The target is an archaeal transcriptional regulator of the ArsR family.

Target sequence: MNGGGENLFKAISSDTRLSILESLSEGDKHISGLAREIGISVPVAAKHVKVLEKAKLIERKKFGNTHMIGIKLNNVYSFLDRFAENRKLEVEEGTSLLEALKSVAAVEVKKMGDRIKVVSTDGEEGFYIYEVDGKLSDKTVDEYEFYEDAIVEWKKLIPVTKKRLFVNIKR

Starting minibinder sequence: MKKRFTLKEAMKYLKDYFKNKDKDVSEEDVGMMILFVLASLLALKVGVTLTAVIGGYTLEVTKVDKNTVDLEIRRKKQ

Predicted complex (target, then binder):
């Protein structure tokens, strides 16, 4: 509850704080630039920024001697885990992960050479991976078989840009 | 039916959609729906869709541009 819910509700209950988050979705900003864009004073912006920091939605980042305010993307991704659907399954020994997935979701696969890849679950296209008991596997979903109780996490990858290279050709 | 929103518009829409209605959808559930839209807007590339089940409803969010999403709400069938 207090581990995020109450602070998050407070954070998103303000039109001003939502405008701040929308502005920061475009990139990191200094507090004065943020205040100017939103049309509020710096002291008012600072107060809202503190609320958003307490909710762990934003952080202060240091670029040289400049401090910028930005979205704390790792926490945003962590919040998405809260929306995972929990399903209990009973399977026969030797049941494949693919069979188990098909029992709880509409699964679309494509052949990639002599292996298969899941490309959609319940109509949601994406790049998927899985973990069994917190560990990644090098087996495809049709190769992994259950011989013990397990917790499977079926995950859609959402990529994060790590570098943006502005490549110029010398002429 | 998909409707196109900014974050603030989506927040108002979700609050109004569930106001004084389904007892199975709590204020916390609505807050989590708003957070899902926020997280999708911040995390997704344009054109990417993400779905979640919250409070017995499926939310489908597609990022349209930097500031807007398409949002669809439907009751999840058991």
């Amino acid at each position: 509850m207090n581990g995020g819910g109450e602070n998050l509700f407070k954070a998103i209950s303000s039109d001003t704080r939502l405008s701040i988050l929308e502005s920061l979705s475009e990139g990191d900003k200094h507090i004065s630039g943020l205040a100017r864009e939103i049309g509020i004073s710096v002291p008012v912006a600072a107060k809202h920024v503190k609320v958003l920091e307490k909710a762990k939605l934003i952080e202060r980042k240091k670029f040289g001697n400049t401090h910028m305010i930005g979205i704390k993307l790792n926490n945003v991704y962590s919040f998405l885990d809260r929306f995972a659907e929990n399903r209990k399954l009973e399977v026969e020994e030797g049941t494949s992960l693919l069979e188990a997935l098909k029992s709880v979701a509409a699964v679309e696969v494509k052949k990639m050479g002599d292996r298969i890849k899941v490309v959609s679950t319940d109509g949601e296209e994406g790049f998927y991976i899985y973990e069994v008991d917190g560990k990644l596997s090098d087996k495809t979903v049709d190769e992994y078989e259950f011989y013990e109780d397990a917790i499977v996490e079926w995950k859609k990858l959402i990529p994060v840009t790590k570098k943006r290279l502005f490549v110029n050709i010398k002429r | 039916m998909k409707k196109r929103f900014t974050l603030k518009e989506a927040m108002k829409y979700l609050k109004d959609y569930f106001k004084n209605k389904d007892k199975d959808v709590s204020e916390e559930d609505v807050g989590m729906m708003i957070l899902f839209v926020l997280a999708s807007l911040l995390a997704l590339k344009v054109g990417v869709t993400l779905t979640a089940v919250i409070g017995g409803y499926t939310l489908e969010v597609t990022k349209v541009d930097k500031n807007t999403v398409d949002l669809e709400i439907r009751r999840k069938k058991q």

All structures and binding outcomes here come from computational prediction, not from measurement.

## Design 1: Lys8Gln

The Lys8Gln variant is likely to bind about as well as the starting design. In the binder's first helix, Lys8 lies against target Asp15, Leu18 and Ser19, hydrogen bonding to the serine. Glutamine keeps the Leu18 contact and the Ser19 bond, and adds backbone-mediated bonds with target Asp15 and Glu22. A long, neutral polar side chain seems an adequate stand-in, but Lys8 stays.

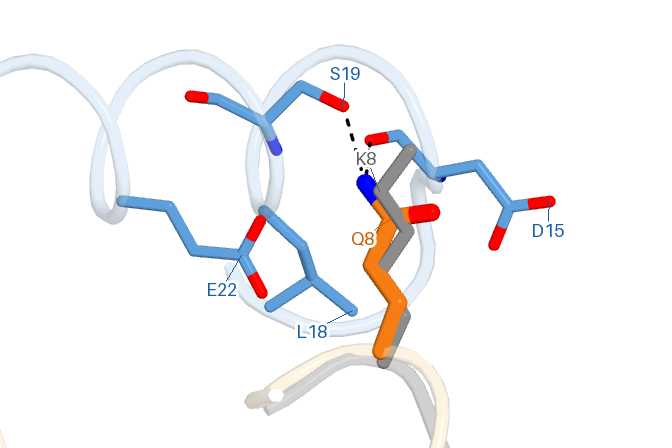
Lys8Gln beside target Asp15, Leu18, Ser19 and Glu22, with the old side chain gray, the new one orange and target residues blue. Only one of the repeated predictions is pictured each time, with dashes for its possible hydrogen bonds; a bond that most other predictions lack is treated as absent in the text.

## Design 2: Glu28Gln and Leu38Arg

With Glu28Gln and Leu38Arg, the predicted verdict is impaired binding. Both sit in the binder's second helix, where position 28 merely loses a faint touch on target Phe9. Position 38 gives up its hydrophobic contact with target Leu21, as arginine reaches to Leu18 and forms a salt bridge with Asp15. Binder Lys8 also loses its bond to target Ser19, and binder Ile34 its contact with target Ile12. The salt bridge may not repay these losses, and the pair is dropped.

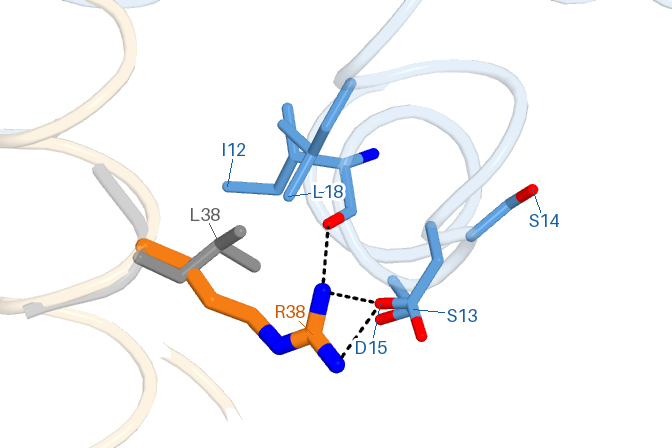
Leu38Arg near target Ile12, Asp15 and Leu18, with the old binder laid onto the new pose.

## Design 3: Ala39Ser and Leu50Ile

Together, Ala39Ser and Leu50Ile appear to have no real effect on predicted binding. Serine, in the binder's second helix, is close to alanine in size and still meets target Leu80. In the second strand, isoleucine loses leucine's contact with that same target residue and only grazes Glu124. Both substitutions are conservative, which may explain the tolerance. Neither is kept.

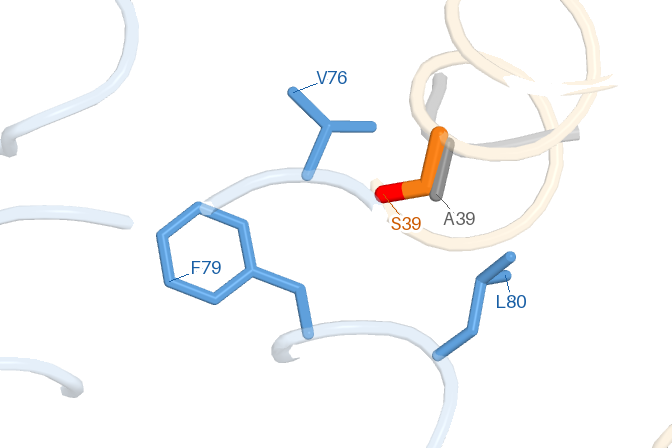
Ala39Ser with target Val76, Phe79 and Leu80.

## Design 4: Val53Glu

With Val53Glu, the binder is expected to bind about as tightly as before. Neither side chain at this position in the second strand makes lasting contact with the target, so the new charge presumably has little to act on. The starting sequence remains the best design so far.

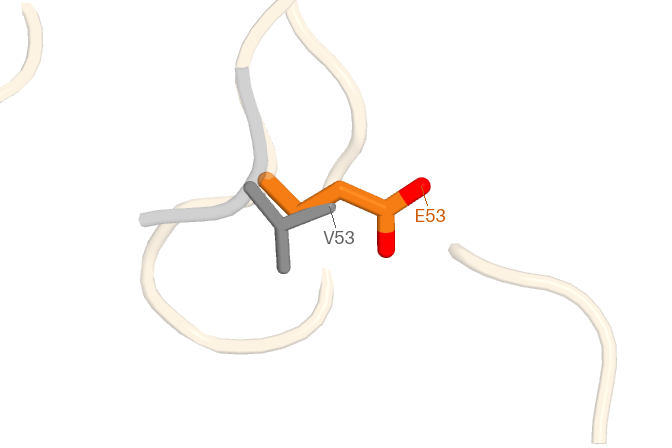
Val53Glu, with no target residue close enough to draw.

## Design 5: Leu7Glu and Phe36Tyr

Leu7Glu and Phe36Tyr in the binder greatly weaken predicted binding, and the variant cannot be placed reliably on the target. In the first helix, Leu7 had rested against target Leu18 and Glu22, so glutamate would bring a charge next to both a hydrophobic residue and another acid. In the second helix, Phe36 had met target Leu80 and Phe83, a greasy surface that may not suit tyrosine's hydroxyl. Either could be responsible, and both are discarded.

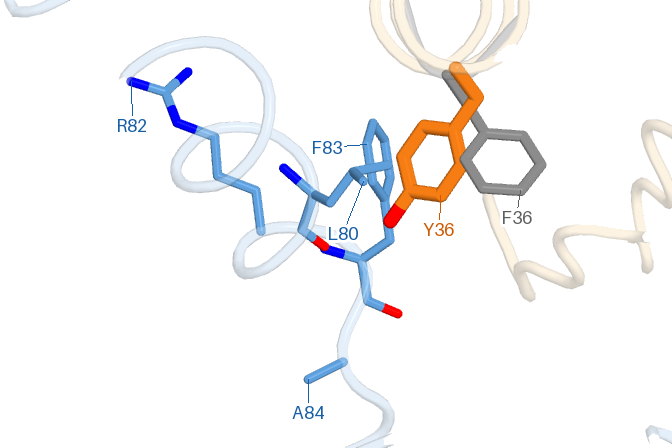
Phe36Tyr near target Leu80, Arg82, Phe83 and Ala84, with the variant laid onto the earlier design's pose.

## Design 6: Glu27Asp

When Glu27Asp is modeled, the complex is essentially unaffected. Glu27, in the binder's second helix, only brushes target Phe9, and the shorter aspartate loses even that. Backbone hydrogen bonds appear from binder Ala43 to target Tyr77 and from binder Lys66 to target Ser25, without shifting the outcome. Glu27 stays.

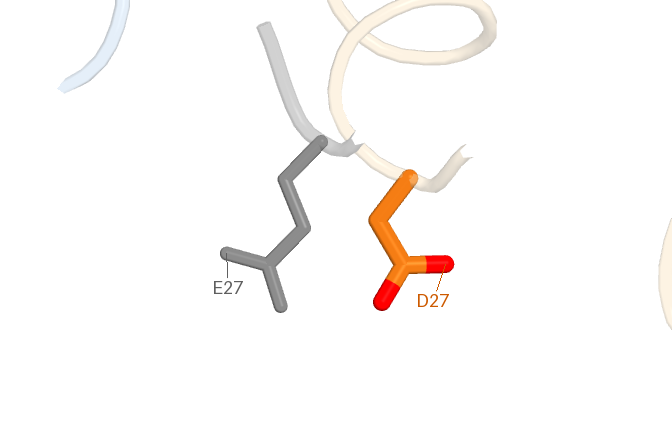
Glu27Asp, with no target residue within drawing range.

## Design 7: Met32Arg and Leu38Glu

The variant with Met32Arg and Leu38Glu is likely to bind far less avidly than the best design so far, and no trustworthy binding mode emerges. Both substitutions put charges on the second helix where it had made hydrophobic contacts, Met32 with target Phe83 and Leu38 with target Leu21. Burying a charge without a partner is costly, which plausibly explains the result, though this design cannot apportion the blame. Neither is carried forward.

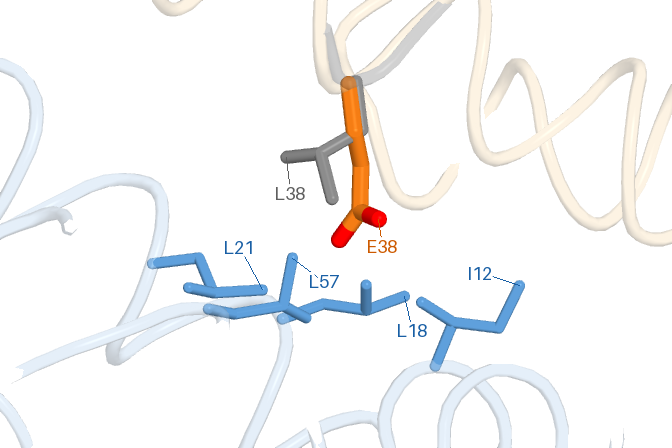
Leu38Glu near target Ile12, Leu18, Leu21 and Leu57, with the variant superposed on the earlier design's pose.

## Design 8: Glu28Gln and Leu35Phe

If Glu28Gln and Leu35Phe are introduced, the prediction is little change in binding. Position 28 still just grazes target Phe9. Further along the binder's second helix, phenylalanine keeps leucine's contacts with target Leu8 and Phe79 and adds Ile12, Leu57 and Phe83. Binder Ile34, however, loses target Ile12, perhaps offsetting the gain. The pair is not kept, but the tolerance of Glu28Gln here suggests that Leu38Arg was the problem in design 2.

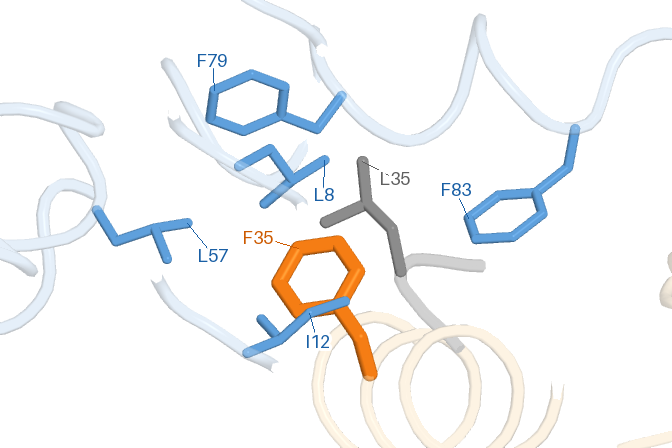
Leu35Phe among target Leu8, Ile12, Leu57, Phe79 and Phe83.

## Design 9: Lys76Gln

Lys76Gln appears to leave predicted binding much as it is. Lys76, in a loop near the binder's C-terminus, forms a salt bridge with target Glu85, which the neutral glutamine only skims. Salt bridges at an interface's edge often contribute little because water competes for both charges, and that may apply here. The lysine stays.

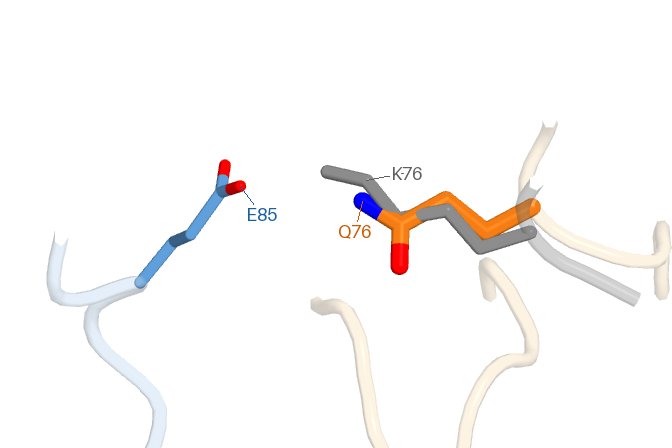
Lys76Gln next to target Glu85.

## Design 10: Glu27Gln

With Glu27Gln, the binder is expected to hold on about as tightly. As with aspartate at this second-helix position, the faint contact with target Phe9 disappears. Neither length nor charge seems to matter much here, and the starting sequence is still the best design so far.

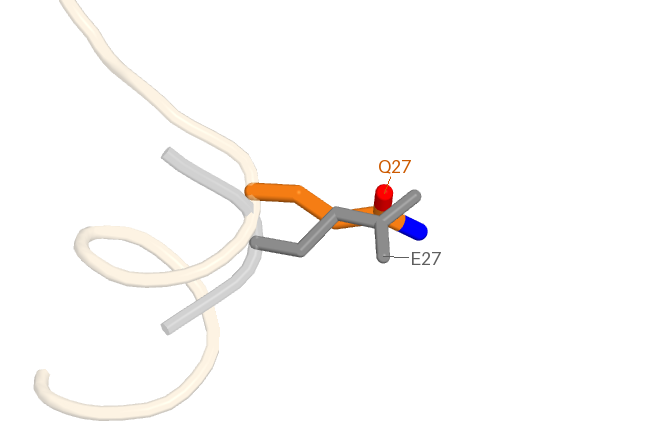
Glu27Gln, with no target residue near enough to show.

## Design 11: Leu38Glu

Leu38Glu alone sharply weakens predicted binding, leaving no dependable model of the complex. The leucine had met target Leu21, so a carboxylate would presumably face hydrophobic surface with nothing to replace its water shell. This substitution is enough to account for the result of design 7, which leaves the effect of Met32Arg unknown. Leu38 stays.

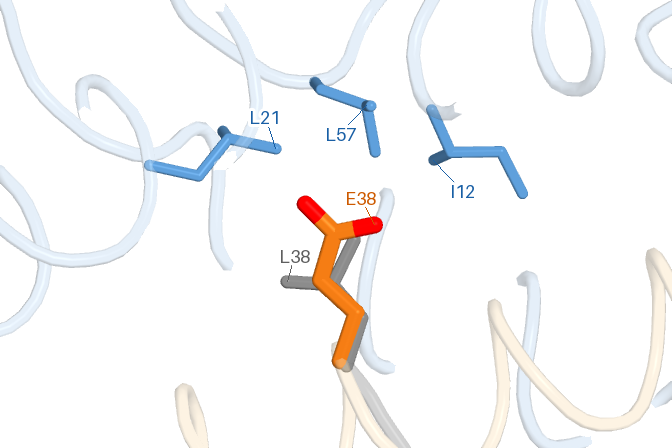
Leu38Glu near target Ile12, Leu21 and Leu57, with the variant laid onto the earlier design's pose.

## Design 12: Lys15Arg and Ala39Met

When Lys15Arg and Ala39Met are modeled, the complex is stabilized. Position 15, in the binder's first helix, stays clear of the target with either side chain. At position 39, alanine reached only target Leu80, whereas methionine also reaches Leu8, Leu57, Val76 and Phe79. A long, flexible hydrophobe plausibly fills space that alanine and serine leave empty, although the substitutions are not tested separately. Binder Lys66 also gains a backbone hydrogen bond with target Ser25. Both substitutions are kept, making this the best design so far.

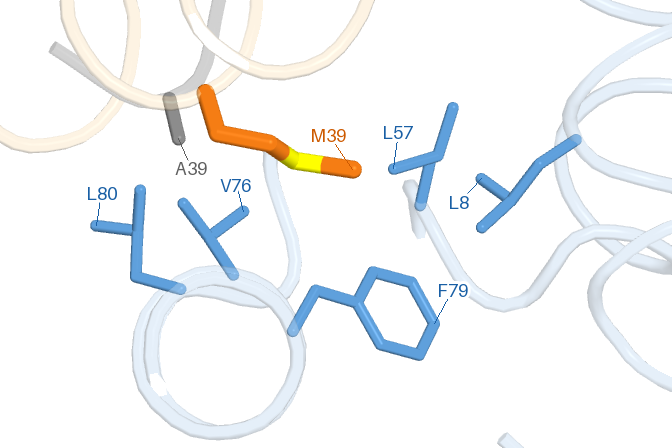
Ala39Met among target Leu8, Leu57, Val76, Phe79 and Leu80.

## Design 13: Ile54Leu and Lys66Arg

The variant with Ile54Leu and Lys66Arg is likely to bind about as well as the best design so far. In the binder's second strand, leucine preserves isoleucine's contact with target Phe83. In the loop, arginine keeps lysine's backbone bond to target Ser25 and salt bridge with Glu26. It adds a bridge to target Glu37 but also approaches the positive Lys29, and binder Leu38 loses its contact with target Leu21. These changes may cancel, and neither substitution is kept.

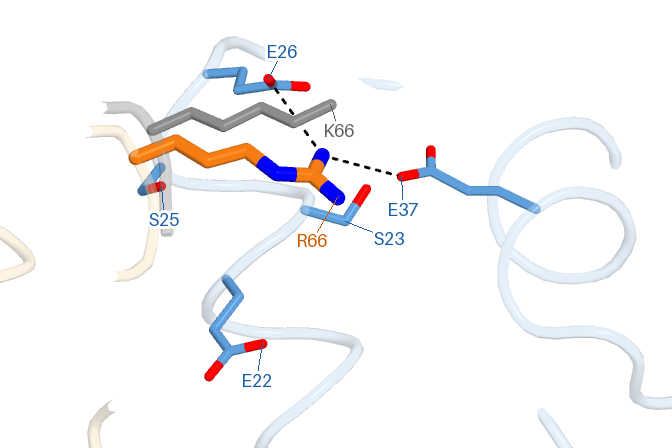
Lys66Arg with target Glu22, Ser25, Glu26 and Glu37.

## Design 14: Val48Asp

If Val48Asp is introduced, the predicted verdict is improved binding. Val48, in the binder's second strand, lightly touches target Lys156, while aspartate lightly touches Pro159 instead. Binder Leu38 also loosens from target Leu21, so the contacts do not explain the gain. An acid may suit a partly exposed site near a lysine, but no salt bridge is seen. Asp48 joins Arg15 and Met39 in the best design so far.

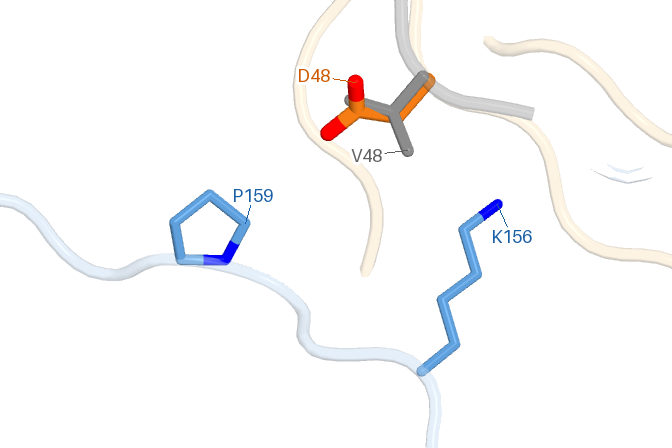
Val48Asp near target Lys156 and Pro159.

## Design 15: Gly31Asn and Leu50Asp

Gly31Asn with Leu50Asp appears to impair predicted binding. In the binder's second helix, asparagine firms up glycine's slight contact with target Phe9. In the second strand, aspartate gives up the contact with target Leu80 and sits near the negative Glu124. Its neighbors lose hydrogen bonds, binder Thr49 to target Lys156 and binder Thr51 to target Glu124, and binder Lys76 loses its salt bridge. Since isoleucine also lost Leu80 without evident harm, repulsion that unsettles the strand is a likelier explanation, though Asn31 could contribute. Both are dropped.

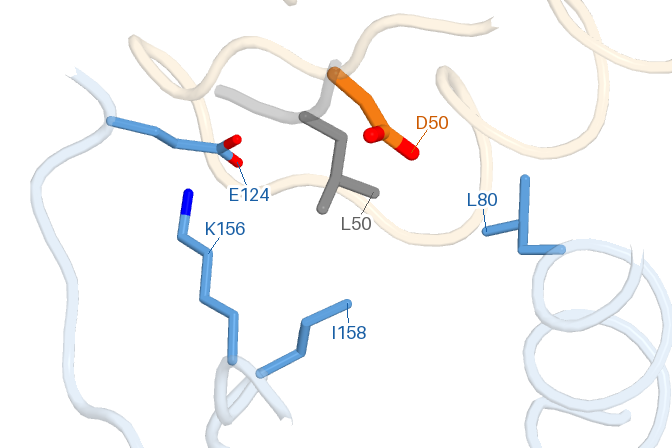
Leu50Asp near target Leu80, Glu124, Lys156 and Ile158.

## Design 16: Leu38Ile and Ser40Gln

With Leu38Ile and Ser40Gln, the binder is expected to bind less tightly. In the second helix, Leu38 now only brushes target Ile12, Leu21 and Leu57, while isoleucine settles against Ile12. Position 40 grazes target Leu80 either way. Binder Lys66 loses its backbone bond to target Ser25 and a salt bridge with Glu37. Isoleucine's branching close to the backbone may fit this helix less well, but Gln40 cannot be ruled out. Neither is kept.

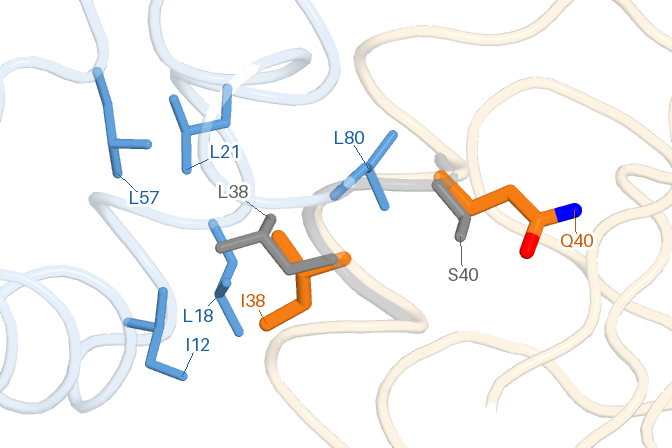
Leu38Ile and Ser40Gln with target Ile12, Leu18, Leu21, Leu57 and Leu80.

## What the predictions favor

The best design overall is design 14, carrying Lys15Arg, Ala39Met and Val48Asp. It is predicted to bind far better than the start, with a confidently modeled interface.

Final sequence: MKKRFTLKEAMKYLRDYFKNKDKDVSEEDVGMMILFVLMSLLALKVGDTLTAVIGGYTLEVTKVDKNTVDLEIRRKKQ

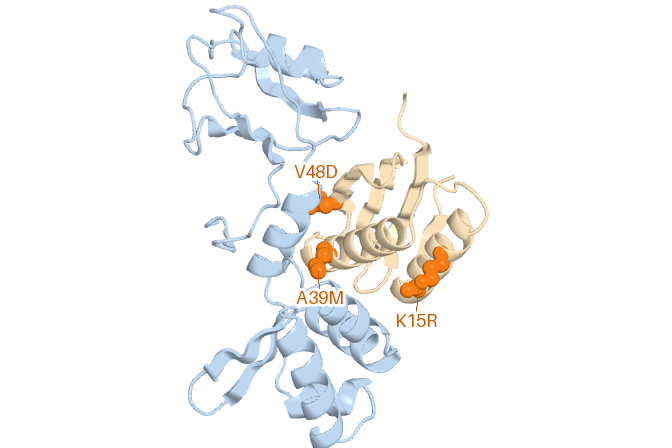
The final complex, with the target pale blue, the binder pale orange and side chains that differ from the start as orange spheres.

The predictions favor a hydrophobic face on the binder's second helix. Met32, Leu35, Phe36, Met39 and Leu42 cover a target surface that includes Leu8, Leu21, Leu57, Val76, Phe79, Leu80 and Phe83, with a long side chain apparently useful at binder position 39. Binder Leu7 and Met11 extend this coverage to target Leu18 and Ile12, while binder Leu50, Ala52 and Ile54 flank target Leu80 and Phe83. Leucine remains the preferred residue at binder position 38, despite its light final contacts.

Around that core, binder Thr49 and Thr51 hydrogen bond with target Lys156 and Glu124, a positive residue at binder position 66 pairs with target Glu26 and Glu37, and aspartate is favored over valine at binder position 48. Binder positions 8, 27, 53 and 76 tolerate the polar substitutions tried. The clearest thing to avoid is charge on the binder's hydrophobic contacts, above all glutamate at position 38, and probably also arginine there and acids at positions 7 and 50.